The target is a CoA-binding protein from Helicobacter.

Target sequence: MQIQELLKISKNIAIIGLSPLPSKPSFQVASYLQTKGYKIFPIYPRGEEILGEKVYKDLDELQEEMDIFLIFRNGEKCYTITQEILSSFKPKVIWLQLGICNQEAKALAVQKGVMFVQDCCIKIEREKYECKKV

Starting minibinder sequence: SELRRELVARAEERIEALAEALAGKANFTELDVQRLINQMEALVGEIEELSDEEDDESERKLAADIERRVAELVREEAQ

The two are predicted to dock like this:
């Protein structure tokens, strides 16, 4: 499946490391995704709401399937996070944002048949399918 | 904790200052700047996610690592 097709069919996006501070890239990307109709599930250890959505303190609190797990965490932590995701979920993609890479997490996701994207900004990719205007 | 919030605030200020400095440089693409900011924000997130049982020394060590990373980037830009 290509990234553009994935973004067209996705609805639920869990965002791990979504900051409540509006100046943060994670917040700005999440806000952008909301303007495009995605439902955001903030995964963050504290607080009640981010961008008007309930904050989930851990993955166990999620009661729905996720199309995308979007990760704004240090690359060294992403293997463990990927293990945790794959222990309970089967998303269409696990997506490490721009600047974040983990080859071991990639290998694990591929082994489980889950698409893996890293070092890639989901906002930039979503903007690409804004149709060309004549 | 209050110490945690202070550490986060200082890191945020340095990240913002770095982003402004790099945005004016012809040799840095916008993508390179964003990549770097995301890496630093991910490190700051580790401070936010420390359990309340972590001691102040662990929090200070992490903040020092972040400050070291920022200083390295500033030094690299000066060249």
């Amino acid at each position: 499946m290509q990234i553009q097709e994935l973004l067209k069919i996705s609805k639920n996006i869990a965002i791990i490391g979504l900051s409540p501070l509006p100046s943060k890239p994670s917040f700005q990307v999440a806000s952008y995704l909301q303007t495009k109709g995605y439902k955001i599930f903030p995964i963050y250890p504290r607080g009640e709401e981010i961008l008007g959505e309930k904050v989930y303190k851990d993955l166990d609190e999620l009661q729905e399937e996720m199309d995308i797990f979007l990760i704004f965490r240090n690359g060294e932590k992403c293997y463990t996070i990927t293990q945790e995701i794959l222990s309970s979920f089967k998303p269409k993609v696990i997506w490490l944002q721009l600047g974040i890479c983990n080859q071991e997490a990639k290998a694990l996701a591929v082994q489980k048949g889950v698409m893996f994207v890293q070092d890639c900004c989901i906002k930039i990719e979503r903007e690409k399918y804004e149709c060309k205007k004549v | 904790s209050e110490l945690r919030r202070e550490l986060v605030a200082r890191a945020e200020e340095r990240i913002e200052a770095l982003a402004e400095a790099l945005a004016g440089k012809a040799n840095f693409t916008e993508l390179d700047v964003q990549r770097l900011i995301n890496q630093m924000e991910a490190l700051v997130g580790e401070i936010e996610e420390l359990s309340d049982e972590e001691d102040d020394e662990s929090e200070r060590k992490l903040a020092a690592d972040i400050e070291r990373r920022v200083a390295e980037l500033v030094r690299e830009e000066a060249q």

All structures and binding outcomes here are computed predictions, with no measurements behind them.

The first candidate makes the substitution E46D in the binder's second helix, where E46 rests against the target's N74 and hydrogen-bonds to it. Predicted affinity rises, and this becomes the parent sequence. D46 keeps the hydrogen bond, adds a salt bridge to target R73 and touches target K77. The shorter side chain probably places its charge better, outweighing the loss of two contacts: binder I37 with target P25, and binder E48's hydrogen bond with target Y44.

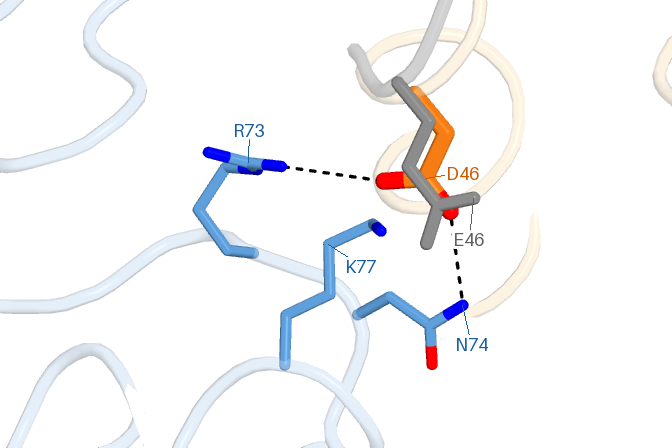
E46D, with the old side chain in gray, the new one in orange, and target R73, N74 and K77 in blue. Each close-up shows one of several predicted models, with close polar atoms joined by dashes; the text counts only contacts that most of the models share.

A42R replaces a small helix 2 residue that lies against the target's R73. The candidate ranks far worse and is dropped. No reliable bound arrangement emerges, plausibly because arginine crowds the site and brings a positive charge up against another.

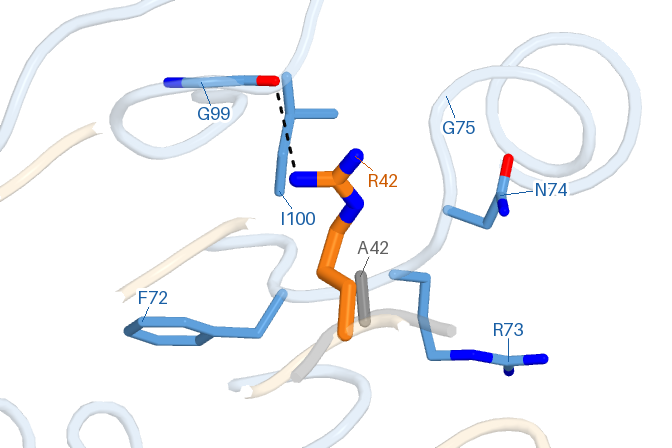
A42R among target F72, R73, N74, G75, G99 and I100.

Next come E41Q and I47L, both in helix 2. E41 touches target K24 and P25 and forms a salt bridge with the lysine, while I47 has no consistent target contact. The pair is computed to be favorable, and both join the parent sequence. Q41 keeps the same neighbors and hydrogen-bonds to K24, L47 stays off the target, and binder D46 settles against target N74. A neutral polar group seems sufficient at 41, though neither substitution can be credited alone.

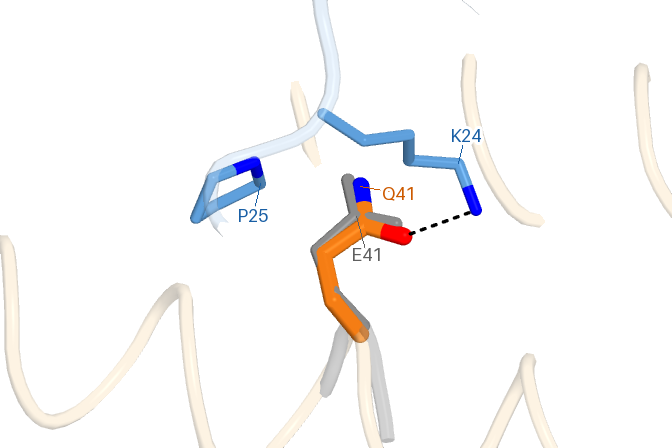
E41Q beside target K24 and P25.

Q34L alters a helix 2 glutamine that leans on the target's L98. Predicted affinity holds about level, so the parent sequence stays. Leucine also touches L98, but binder N38 loses its hydrogen bond to that residue's backbone, perhaps canceling any hydrophobic gain.

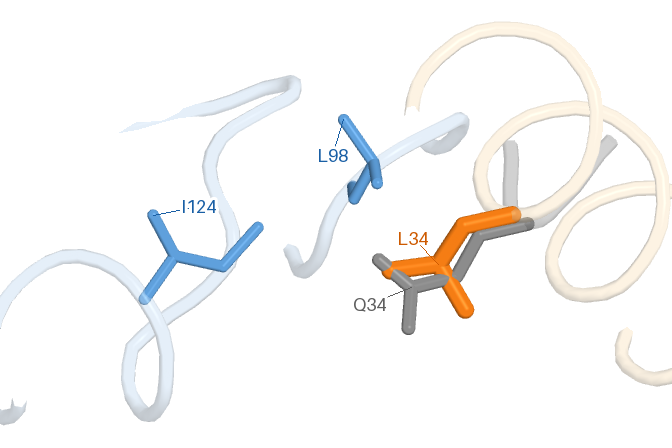
Q34L with target L98 and I124.

Q34F offers target L98 an aromatic ring in place of the same glutamine. The candidate ranks about the same and is not kept. The ring reaches target C121 as well as L98, but binder N38's hydrogen bond again disappears, suggesting a similar trade.

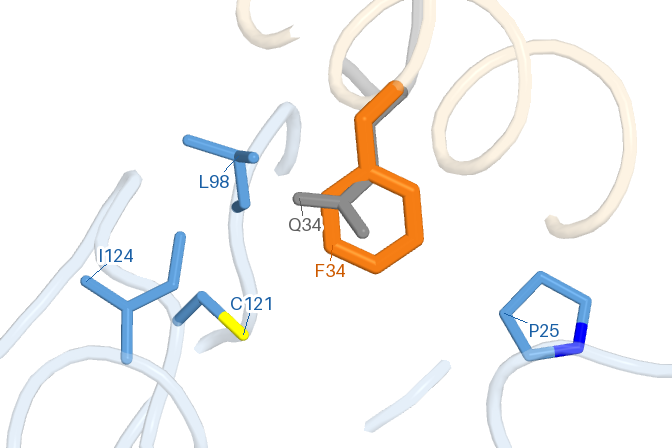
Q34F with target P25, L98, C121 and I124.

Q34E turns the amide beside target L98 into an acid. The change is computed to be roughly neutral, and Q34 remains. Glutamate preserves the L98 contact, so this position appears to accept quite different chemistries.

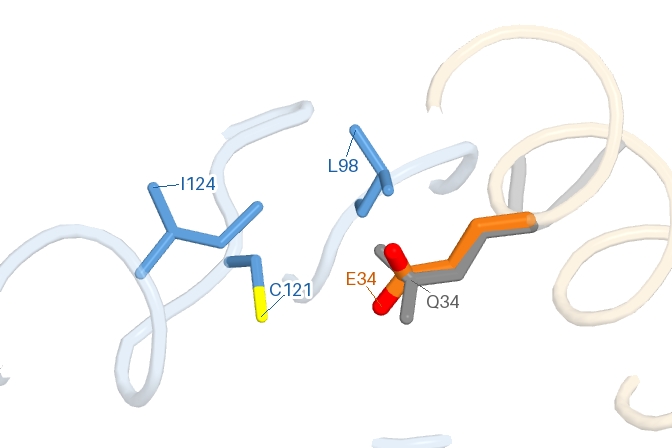
Q34E with target L98, C121 and I124.

Another candidate combines E12Q in helix 1 with E49D in helix 2. E12 forms a salt bridge with target K24, while E49 lies along target Y44, P45 and R73 and pairs with the arginine's charge. Predicted affinity falls, and both are discarded. Q12 only grazes K24, and D49 keeps the salt bridge but loses the close packing. Binder Q34 also leaves target L98. Aspartate may be too short to cover the surface at 49, though this pair alone cannot show that.

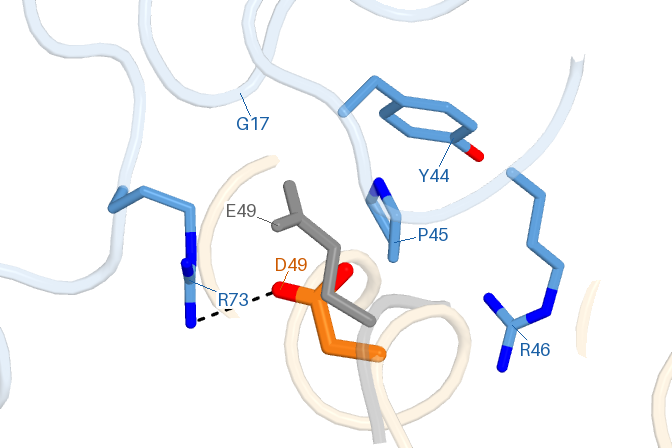
E49D near target G17, Y44, P45, R46 and R73.

V44T puts a hydroxyl on a helix 2 residue that only brushes the target's K24. It ranks far worse, so valine stays. Threonine touches K24 just as lightly, and binder E48 gains a hydrogen bond to target Y44. These contacts do not explain the drop; the polar group might disturb the binder's own packing.

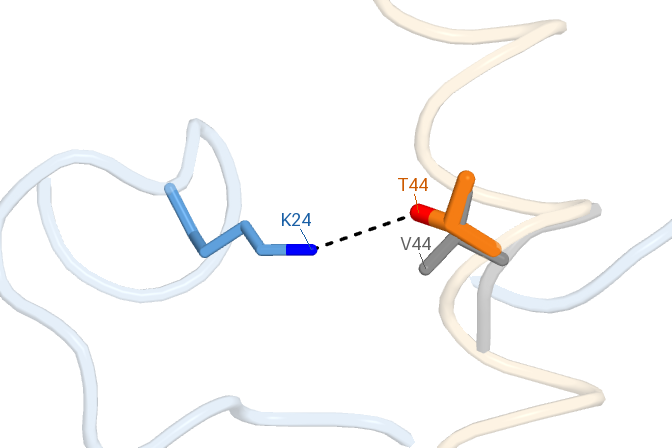
V44T next to target K24.

Q39L and E49M make two helix 2 positions hydrophobic. Q39 sits against target G99 and hydrogen-bonds to its backbone, while E49 contacts target Y44, P45 and R73. The combination is computed to be unfavorable and is set aside. L39 loses the hydrogen bond and scarcely reaches G99. M49 keeps its neighbors and adds target G17, but cannot form the salt bridge. Binder A42 also meets target I100, yet the added packing apparently fails to repay the lost polar bonds.

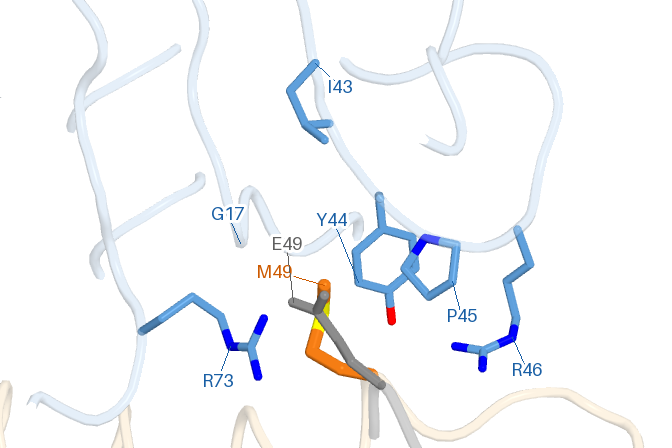
E49M among target G17, I43, Y44, P45, R46 and R73.

E12Q now appears alone, neutralizing the helix 1 partner of target K24. Predicted affinity is essentially unchanged, and the parent sequence keeps E12. Q12 makes only a glancing contact with K24, so this salt bridge seems dispensable. That points to E49D as the likelier cost in the earlier pair.

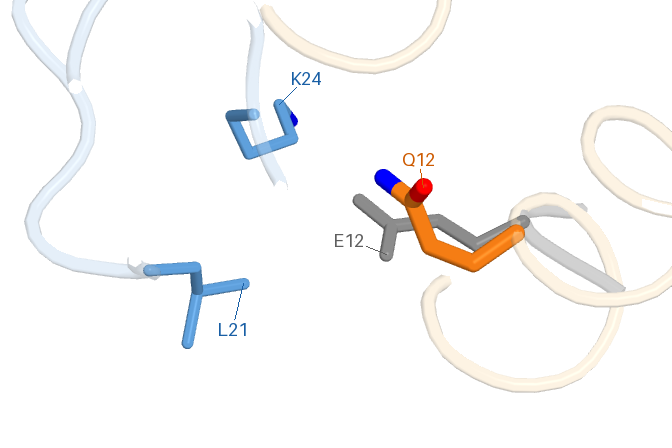
E12Q near target L21 and K24.

D46S trims the aspartate that engages target R73, N74 and K77. The candidate ranks worse and is not kept. Serine makes neither the salt bridge nor the hydrogen bond and merely skims N74 and K77, while binder Q34 slips off target L98. This basic patch likely needs a well-placed carboxylate.

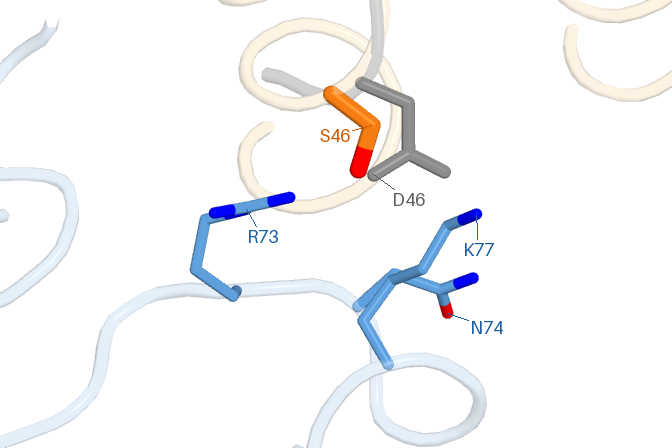
D46S facing target R73, N74 and K77.

Near the end of helix 2, E48M replaces a glutamate that forms a salt bridge with target K24 and hydrogen-bonds through its own backbone to target R46. Predicted affinity falls sharply, so E48 stays. Methionine retains only the backbone bond, and binder Q34 and Q41 lose their contacts with target L98 and P25, respectively. The charge pair may help seat the whole helix.

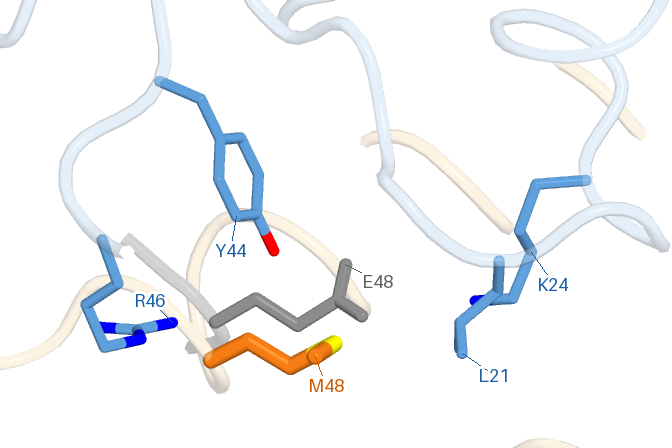
E48M with target L21, K24, Y44 and R46.

L43S and E49F arrive together in helix 2. L43 hardly reaches target N74, whereas E49 has its salt bridge to target R73 and lies on Y44 and P45. This candidate ranks worse and is dropped. S43 remains marginal, and F49 covers the same target residues without the salt bridge. Binder R69 also loses its pairing with target E76. The missing charge at 49 is a plausible cause, but losing the leucine could matter too.

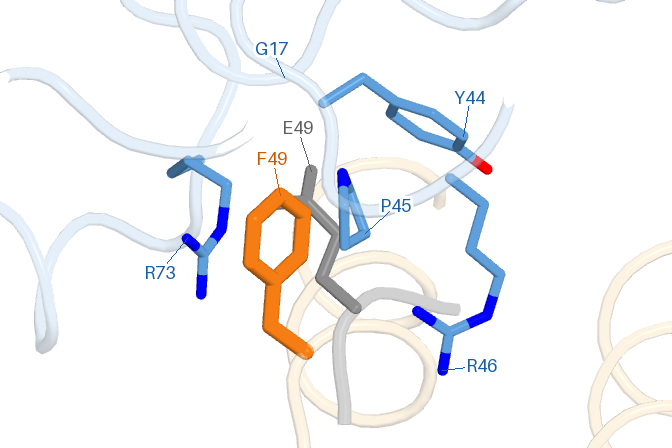
E49F near target G17, Y44, P45, R46 and R73.

Q34L returns alongside E48Q, changing the residues that meet target L98 and target K24 and R46, respectively. The pair is computed to be strongly unfavorable, and neither is kept. L34 still touches L98. Q48 holds the backbone bond and gains a hydrogen bond to target Y44, but has no salt bridge. Binder I37 gains contact with target P25 as binder E49 leaves Y44. Since Q34L alone changes little, the lost charge at 48 is the likely reason.

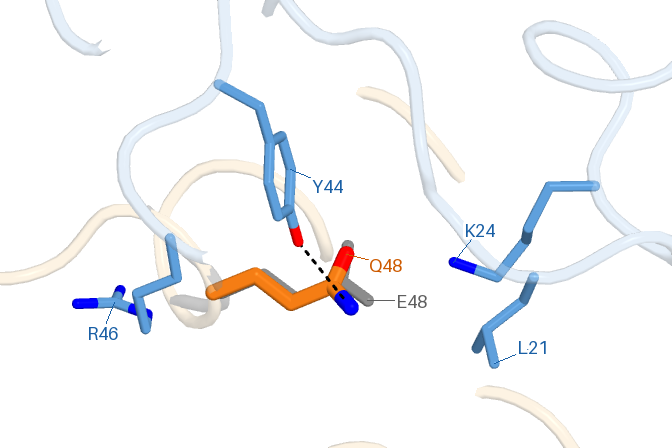
E48Q with target L21, K24, Y44 and R46.

E12L and E48L swap both acidic partners of target K24 for leucine. Predicted affinity falls steeply, and the parent sequence stands. The binder cannot be placed on the target with confidence, which would fit K24 needing a negative partner.

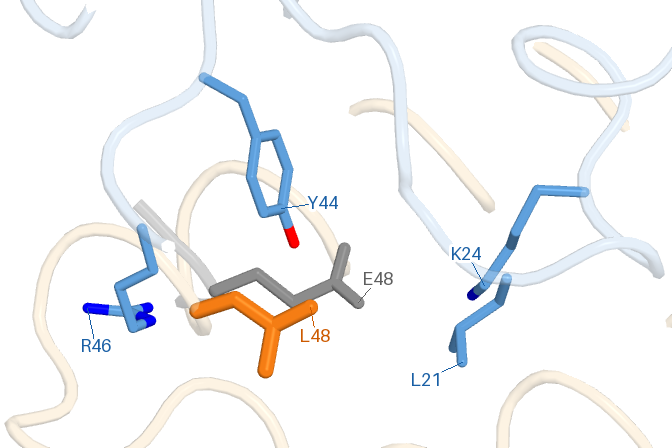
E48L with target L21, K24, Y44 and R46.

D46E restores the longer acid beside target R73, N74 and K77, while E48A removes a side chain paired with target K24. The candidate ranks far worse and is discarded. E46 keeps its N74 and K77 contacts and A48 its backbone bond, but both salt bridges vanish. Binder D52 also loses its salt bridge to target R46, and binder E49 no longer lies against R73. Given the earlier results, both substitutions probably contribute.

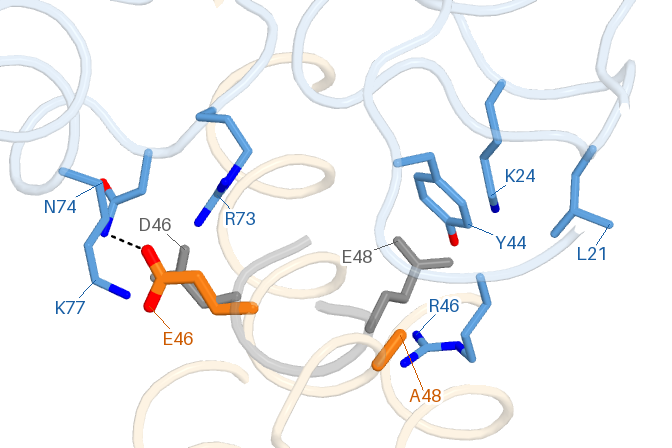
D46E and E48A with target L21, K24, Y44, R46, R73, N74 and K77.

In helix 1, R4K and E12D preserve charge while changing shape. R4 sits near the similarly charged target R46, and E12 pairs with target K24. Together they are computed to be highly unfavorable and are not carried forward. Neither new residue holds a target contact, and binder E48 loses its bonds to K24 and R46. New salt bridges link binder R10 to target E76 and binder E67 to K24, suggesting that the binder has shifted position. Neither substitution can be singled out.

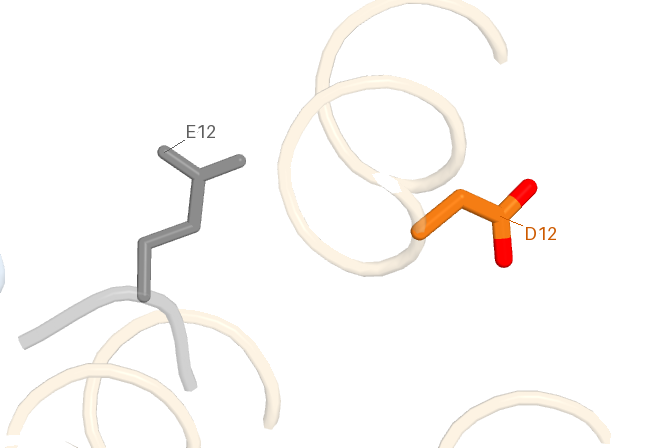
E12D, with the old binder overlaid on the new pose and no target residue near enough to draw.

A11L enlarges a helix 1 alanine that has no consistent contact with the target. Predicted affinity rises, and the substitution enters the parent sequence. L11 has no steady target contact either, so the interface does not explain the gain. Leucine may improve packing within the binder.

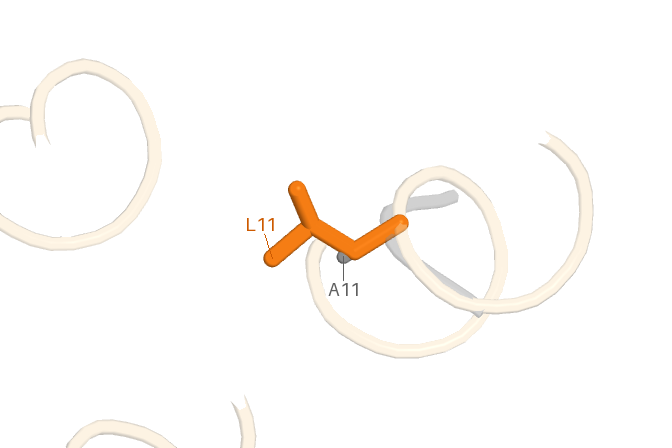
A11L, with no target residue near enough to draw.

The best design overall carries A11L, E41Q, D46 from E46D, and I47L, and it ranks far better than the starting minibinder.

Final sequence: SELRRELVARLEERIEALAEALAGKANFTELDVQRLINQMQALVGDLEELSDEEDDESERKLAADIERRVAELVREEAQ

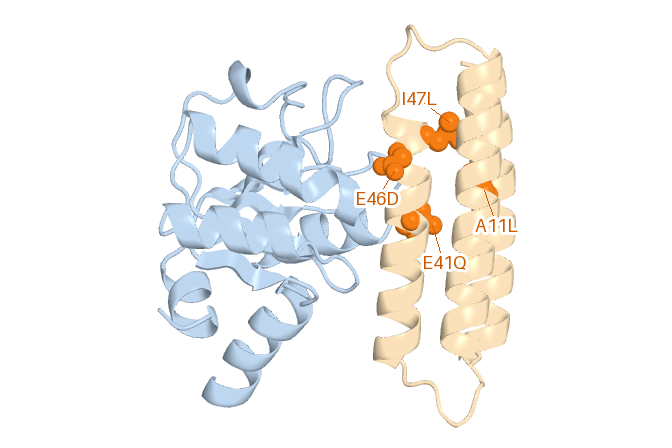
The final complex, with the target in pale blue, the binder in pale orange and the substituted side chains as orange spheres.

For this target, the predictions favor a helix that presents acids of suitable length to K24 and R73. On the binder, that means aspartate at 46 for target R73, N74 and K77, glutamate at 48 for target K24, and glutamate at 49 to pair with R73 while covering target Y44 and P45. Position 48 looks especially sensitive, since every candidate that replaces it ranks far worse.

Around those acids, the favored design keeps a small alanine at 42, glutamine at 41 beside target K24, and amides at 38 and 39 that bond to the backbone of target L98 and G99. Binder L31 and R35 cover L98, and binder R35, D52 and R69 pair with target D119, R46 and E76, although these positions and N38 are never varied. Position 34 is tolerant, and 12 accepts glutamine. Leucine at 11 and valine at 44 are preferred despite little or no target contact. The predictions argue against a bulky positive residue at 42, threonine at 44, the combined R4K and E12D change, and trading the central salt bridges for hydrophobic contact.